# Stepwise substitutions in a minibinder against a Nannocystis ArsR family regulator

The target was an ArsR family transcriptional regulator from Nannocystis, possibly a single domain of it. Its site spanned helices, strands and loops, mixing hydrophobic and charged side chains.

Target sequence: MAEMPRELFSATSAEGDPLSPGAKVVLAYLWTFVDANLAATYRNRKGPAKAPRVICDAEEIGKVFQIDAEAVRRHLRALKDAGYAVHHQDDSDSSLALLDGKHRDEYLKVFGPKA

Starting 75-residue binder: GLSPKEKRKAEERLESIIVEFLQYMDEFYEIEEREGKEAAKRALERLKDEFLRKHKADLTEDEIDKFKRGFDDLA

Predicted complex (target, then binder):
């Protein structure tokens, strides 16, 4: 039985403020596509390049949550700004590499906002 | 400033470069695992120089500094 990481409930912006409930729900939804054992293995790796990748389609996600795609795009933007995802466009496919734990923290050291 | 379309295009370019940076981080750690910490430290300067040579024309000075710090933090 896969268990949702507790980090999803406490997800924060790069500044440490709680993310909106909508952004947290979208993040949790994205993690449902990742096998729990693979997620745990990724969390124990030193490097982030093997981060799980999920196809990202704001229209499809919007259909799931019954919200418009622009609302989804705002949530996805918040997740990217907070270091929980890195967008990758590969030909016709848009995907997100999902970061958490130390990999998210390392990402923010480099790309987090300057005060 | 930039139009919304131009901002989106610039973001997509930077995101692509970030994805490559993650691959360089993985290479550093693979060298460390296979050949030890001293070999990885020696490789770090090569990896940093190679990455920056490939991408610096597409990065601002602030972005270049961020990537440099990113490499230096690996050691």
């Amino acid at each position: 039985m896969a268990e949702m990481p507790r980090e999803l409930f406490s997800a924060t912006s790069a500044e440490g403020d709680p993310l909106s409930p909508g952004a947290k729900v979208v993040l949790a939804y994205l993690w449902t596509f990742v096998d729990a054992n693979l997620a745990a293995t990724y969390r124990n790796r030193k490097g982030p390049a093997k981060a799980p990748r999920v196809i990202c389609d704001a229209e499809e996600i919007g259909k799931v949550f019954q919200i418009d795609a622009e609302a989804v795009r705002r949530h996805l933007r918040a997740l990217k700004d907070a270091g929980y995802a890195v967008h990758h466009q590969d030909d016709s496919d848009s995907s997100l590499a999902l970061l958490d734990g130390k990999h998210r923290d390392e990402y923010l050291k480099v790309f987090g906002p300057k005060a | 400033g930039l139009s919304p379309k131009e901002k989106r295009k610039a973001e997509e370019r930077l995101e692509s470069i970030i994805v490559e940076f993650l691959q360089y981080m993985d290479e550093f750690y693979e060298i460390e695992e296979r050949e030890g910490k001293e070999a990885a430290k020696r490789a770090l300067e090569r990896l940093k120089d190679e990455f920056l040579r490939k991408h610096k024309a597409d990065l601002t000075e602030d972005e270049i500094d961020k990537f440099k710090r990113g490499f230096d933090d690996l050691a």

All structures and outcomes described here were computed, not measured. Each step altered the best binder so far, called the parent.

## 1. Glycine 70 to arginine

Binder Gly70, in helix 3, grazed target Val110. With arginine, predicted affinity fell, and the parent was kept. No reliable pose emerged, and the contacts did not explain the loss.

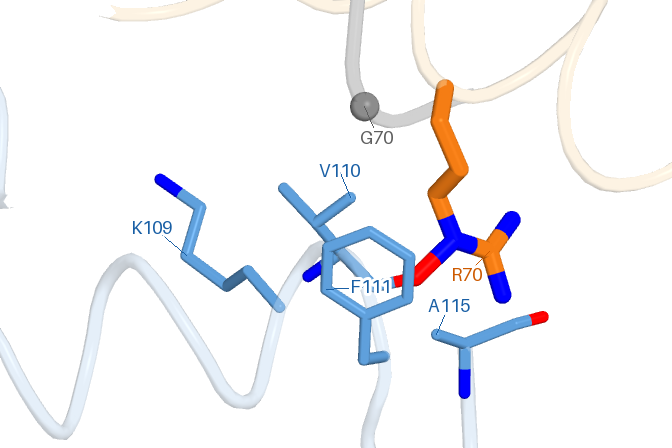
Glycine 70 to arginine near target Lys109, Val110 and Phe111, with the old residue gray, the new orange and the target's blue. In every panel, a dashed line is a polar contact in that particular model; only those that persist from model to model count as bonds in the text.

## 2. Aspartate 26 to valine

In helix 1, binder Asp26 formed a salt bridge with target Arg45, packed against Gly47 and Ala49, and hydrogen-bonded to the Ala49 backbone. Predicted affinity was lower with valine, which was discarded. The variant could not be placed confidently, perhaps because valine offers this loop no polar partner.

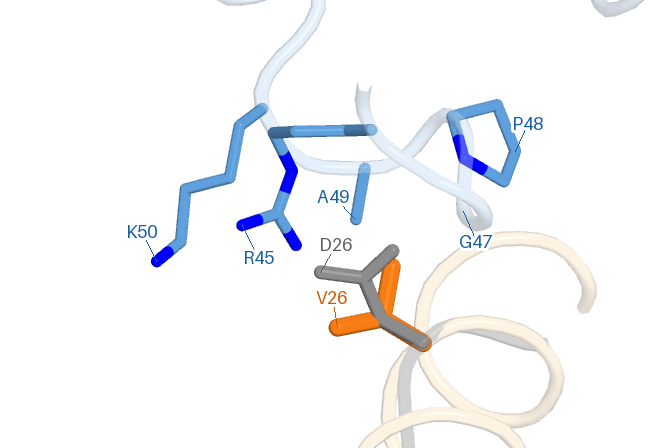
Aspartate 26 to valine, overlaid on the parent's pose, near target Arg45, Gly47 and Ala49.

## 3. Glutamate 15 to threonine

Binder Glu15, in helix 1, paired with target Lys80 and met His87 through packing and hydrogen bonding. Predicted affinity fell, so glutamate stayed. The pose was uncertain; short, neutral threonine probably could not reach the same partners.

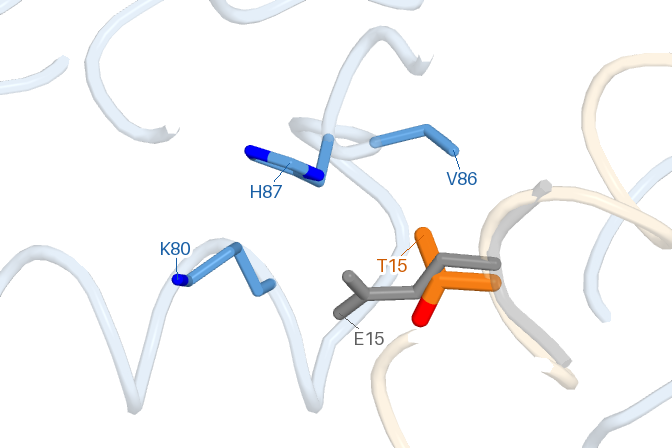
Glutamate 15 to threonine beside target Lys80, Val86 and His87.

## 4. Glutamine 23 to aspartate and lysine 66 to arginine

Binder Gln23 (helix 1) and Lys66 (helix 3) lightly brushed target Ala49 and Val110, respectively. Predicted affinity rose sharply, and both substitutions were carried forward.

Asp23 formed a salt bridge with target Arg53, while Arg66 hydrogen-bonded to the target backbone at Val110 and Gly112. Binder Leu14 also gained packing against target Phe111, although binder Asp26 lost some loop contacts. Turning marginal contacts into specific polar ones probably helped, but neither substitution was tested alone.

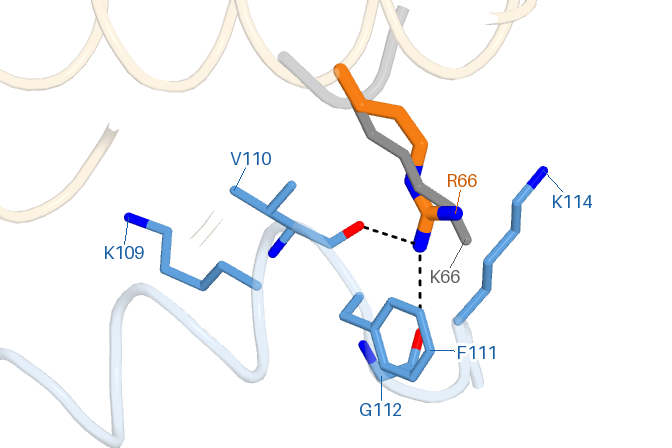
Lysine 66 to arginine near target Val110, Phe111 and Gly112.

## 5. Glutamate 12 to isoleucine

Binder Glu12, in helix 1, contacted target His87 through packing and a backbone hydrogen bond. Isoleucine gave higher predicted affinity and entered the parent. It lay against target His87, Asp90, Ser92 and Asp93, and neighboring binder Arg13 gained a salt bridge with Asp90. Removing a negative charge beside this acidic loop plausibly allowed closer packing.

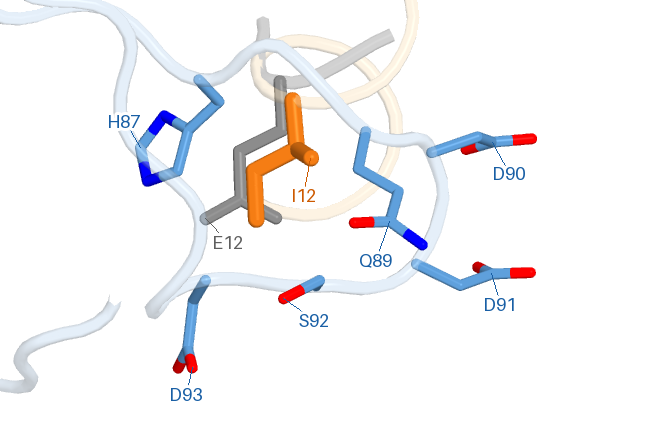
Glutamate 12 to isoleucine beside target His87, Asp90, Ser92 and Asp93.

## 6. Leucine 22 to glutamate

Binder Leu22, in helix 1, rested against target Leu99 and His103. Predicted affinity fell steeply, and leucine was retained. No dependable pose was found, likely reflecting the cost of burying a charge where a hydrophobic side chain had fitted.

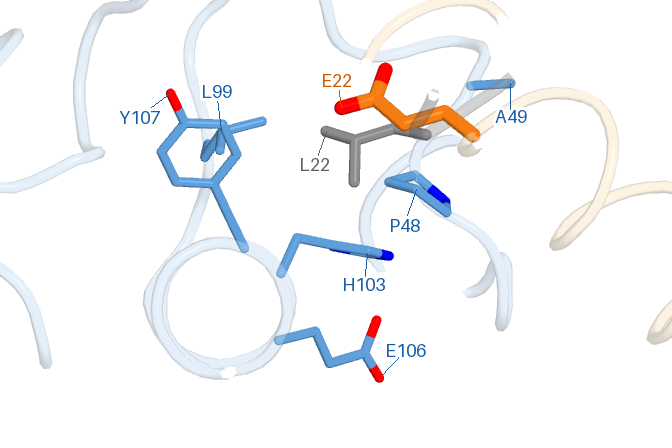
Leucine 22 to glutamate near target Leu99, His103 and Glu106.

## 7. Glycine 70 to arginine

Binder Gly70 still only skimmed target Val110, in a parent now carrying Ile12, Asp23 and Arg66. This time predicted affinity rose, and arginine was adopted.

Arg70 formed a salt bridge with target Glu106 and packed along Val110 and Lys109, despite the latter's like charge. The contrast with step 1 suggests that the intervening substitutions had positioned helix 3 to make use of arginine.

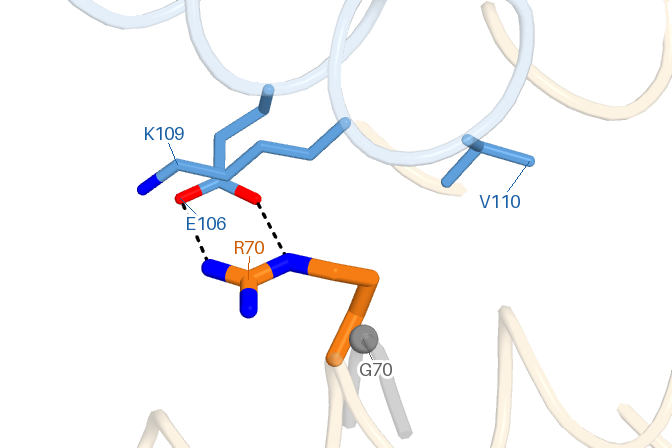
Glycine 70 to arginine beside target Glu106, Lys109 and Val110.

## 8. Serine 16 to tyrosine and valine 19 to histidine

In helix 1, binder Ser16 shared a backbone hydrogen bond with target His87 and touched His88 and Gln89. Binder Val19 sat against target His88 and Ala97. Predicted affinity was much lower, and the pair was dropped. The variant lacked a reliable pose; either larger ring may have crowded this closely fitted surface.

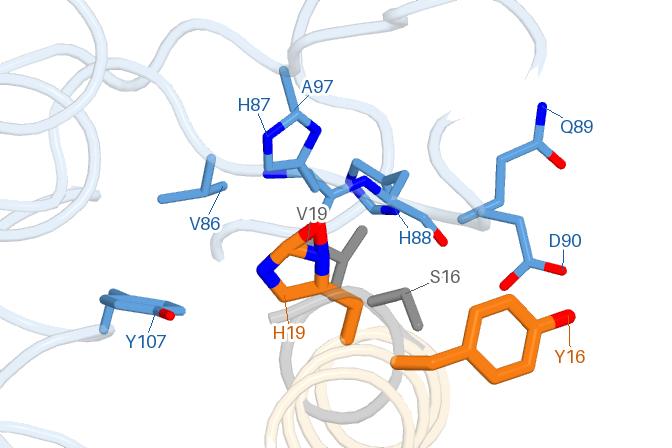
Serine 16 to tyrosine and valine 19 to histidine near target His87, His88, Gln89 and Ala97.

## 9. Aspartate 62 to glutamate

Binder Asp62, in helix 3, had no persistent target contact. Predicted affinity was essentially unchanged, and the parent stood. Glutamate also found no partner, consistent with a conservative change outside the interface.

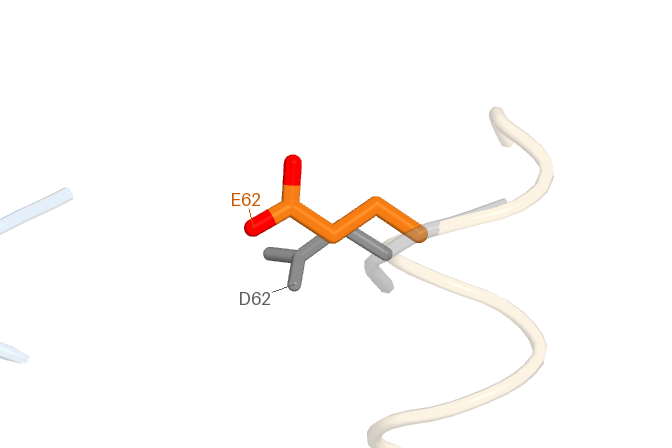
Aspartate 62 to glutamate, with no target residue close enough to show.

## 10. Arginine 70 to methionine

Binder Arg70 paired with target Glu106 and lay along Lys109 and Val110. With methionine, predicted affinity fell sharply, so arginine remained. Met70 packed against the same residues without the salt bridge, suggesting that charge pairing mattered beyond packing alone.

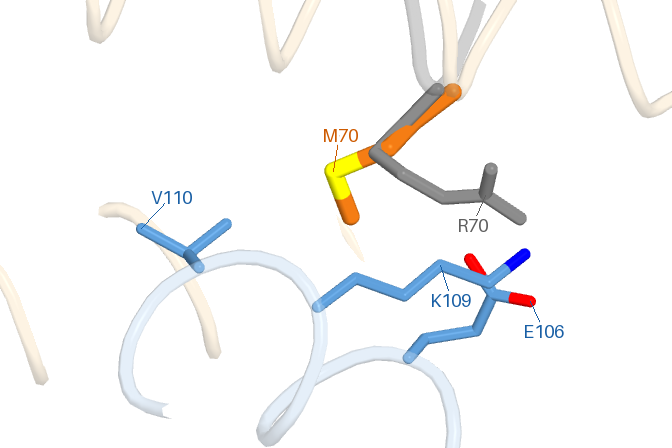
Arginine 70 to methionine beside target Glu106, Lys109 and Val110.

## 11. Aspartate 23 to glutamine and glutamate 33 to leucine

In helix 1, binder Asp23 formed a salt bridge with target Arg53, and binder Glu33 grazed target Pro48. The variant had far lower predicted affinity and was set aside.

Gln23 touched target Ala49, while Leu33 made no lasting contact. The pose shifted, breaking the salt bridges from binder Glu11 and Arg13 to target Lys80 and Asp90, respectively. Loss of the Asp23 charge is a plausible cause, in line with step 4, but Leu33 could have contributed.

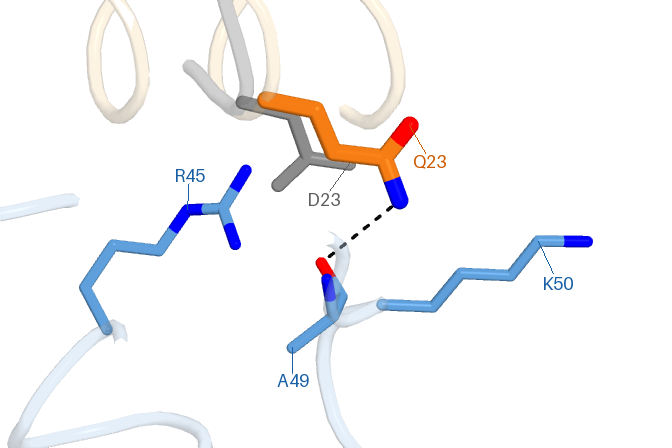
Aspartate 23 to glutamine, with the parent overlaid on the new pose, near target Arg45, Ala49 and Lys50.

## 12. Lysine 68 to glutamate

Binder Lys68, in helix 3, did not consistently touch the target. Reversing its charge left predicted affinity about level, and lysine was kept. Some contacts rearranged elsewhere, but Glu68 also stayed unengaged, which probably explains the tolerance.

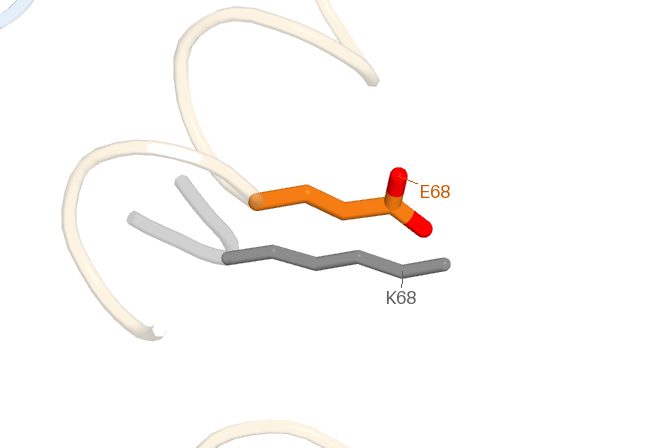
Lysine 68 to glutamate, with no target residue within drawing range.

## 13. Tyrosine 29 to glutamate

Binder Tyr29, in helix 1, made marginal contact with target Pro48 and Lys102. Predicted affinity held roughly steady, leaving the parent in place. Glu29 packed against Pro48 and formed a salt bridge with Lys102, gains perhaps offset as binder Arg66 lost packing against target Val110 and Ala115.

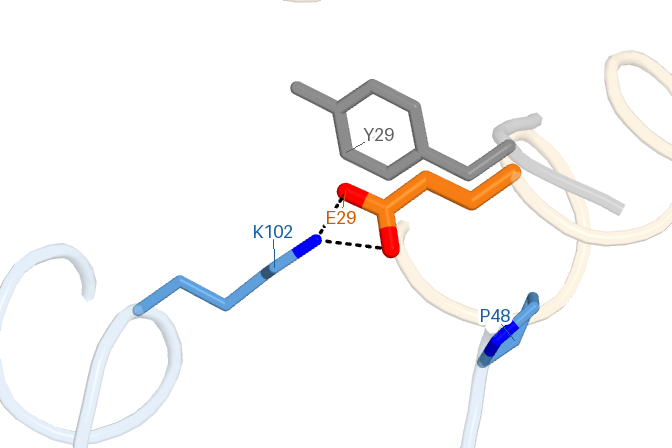
Tyrosine 29 to glutamate beside target Pro48 and Lys102.

## 14. Glutamate 15 to arginine and valine 19 to threonine

Binder Glu15 paired with target Lys80 and hydrogen-bonded to His87, while binder Val19 contacted target His88 and Ala97. Predicted affinity fell greatly, and neither substitution was kept. No trustworthy pose resulted. Arginine may have repelled Lys80, and threonine may have placed a hydroxyl in a nonpolar contact, but their effects could not be separated.

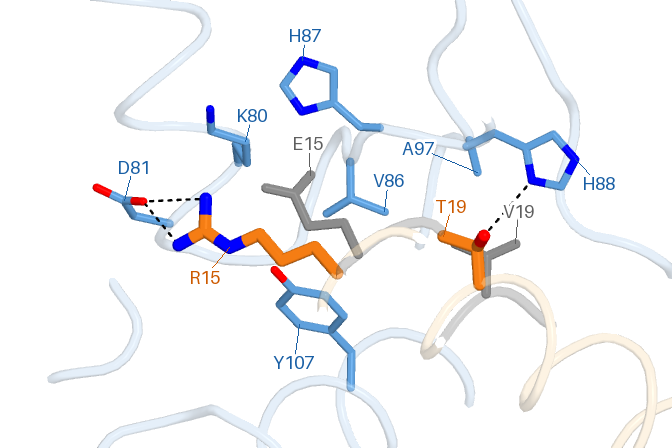
Glutamate 15 to arginine and valine 19 to threonine near target Lys80, His87, His88 and Ala97.

## 15. Isoleucine 18 to alanine and phenylalanine 21 to histidine

In helix 1, binder Ile18 packed against target Tyr107, Val110 and Phe111, while binder Phe21 brushed target Glu106. Predicted affinity was higher, and this variant became the parent.

Ala18 still met target Tyr107 and Phe111, and His21 just reached Val110. Elsewhere, binder Lys9 paired with target Asp91, binder Tyr29 hydrogen-bonded to target Glu106, and binder Phe67 regained contact with target Phe111. Binder Glu15 lost its salt bridge. A smaller residue 18 may have let the helices settle, although neither substitution was isolated.

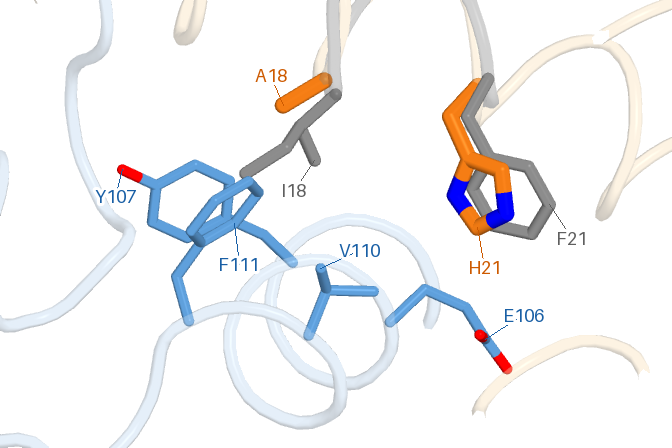
Isoleucine 18 to alanine and phenylalanine 21 to histidine near target Glu106, Tyr107, Val110 and Phe111.

## 16. Leucine 22 to histidine

Binder Leu22 now nestled against target Leu99, His103 and Glu106. Histidine gave much lower predicted affinity and was rejected. As with glutamate, the pose was unresolved, suggesting that this spot accommodates polar side chains poorly.

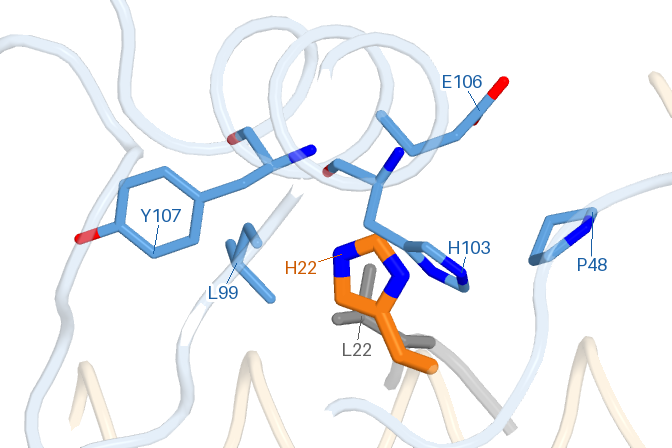
Leucine 22 to histidine near target Leu99, His103 and Glu106.

## Final design and predicted preferences

The best design came from step 15 and had far higher predicted affinity than the start. It carried the new residues Ile12, Ala18, His21, Asp23, Arg66 and Arg70.

Final sequence: GLSPKEKRKAEIRLESIAVEHLDYMDEFYEIEEREGKEAAKRALERLKDEFLRKHKADLTEDEIDRFKRRFDDLA

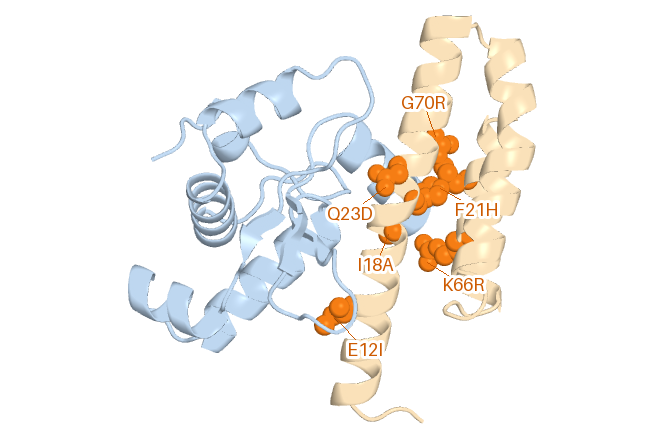
The final complex, with the target pale blue, the binder pale orange and side chains differing from the start as orange spheres.

The predictions favor an interface carried mainly by binder helix 1. Its nonpolar contacts are Ile12 beside the target's acidic loop, Val19 against target His88 and Ala97, and Leu22 against target Leu99 and His103. A small Ala18, tested only together with His21, suffices against target Tyr107 and Phe111. Acidic binder residues are favored around these: Glu15 at target Lys80 and His87, Asp26 at target Ala49 and His103, and probably Asp23, whose target partner was Arg53 earlier and Lys50 in the final model. On helix 3, the predictions favor Arg70 reaching target Glu106, given the earlier substitutions, and probably Arg66 bonding to the target's Val110 backbone.

They disfavor polar residues at binder position 22, loss of charge at 15, 26 or 70, and bulky rings introduced together at 16 and 19. The substitutions tried at 29, 62 and 68 made little predicted difference.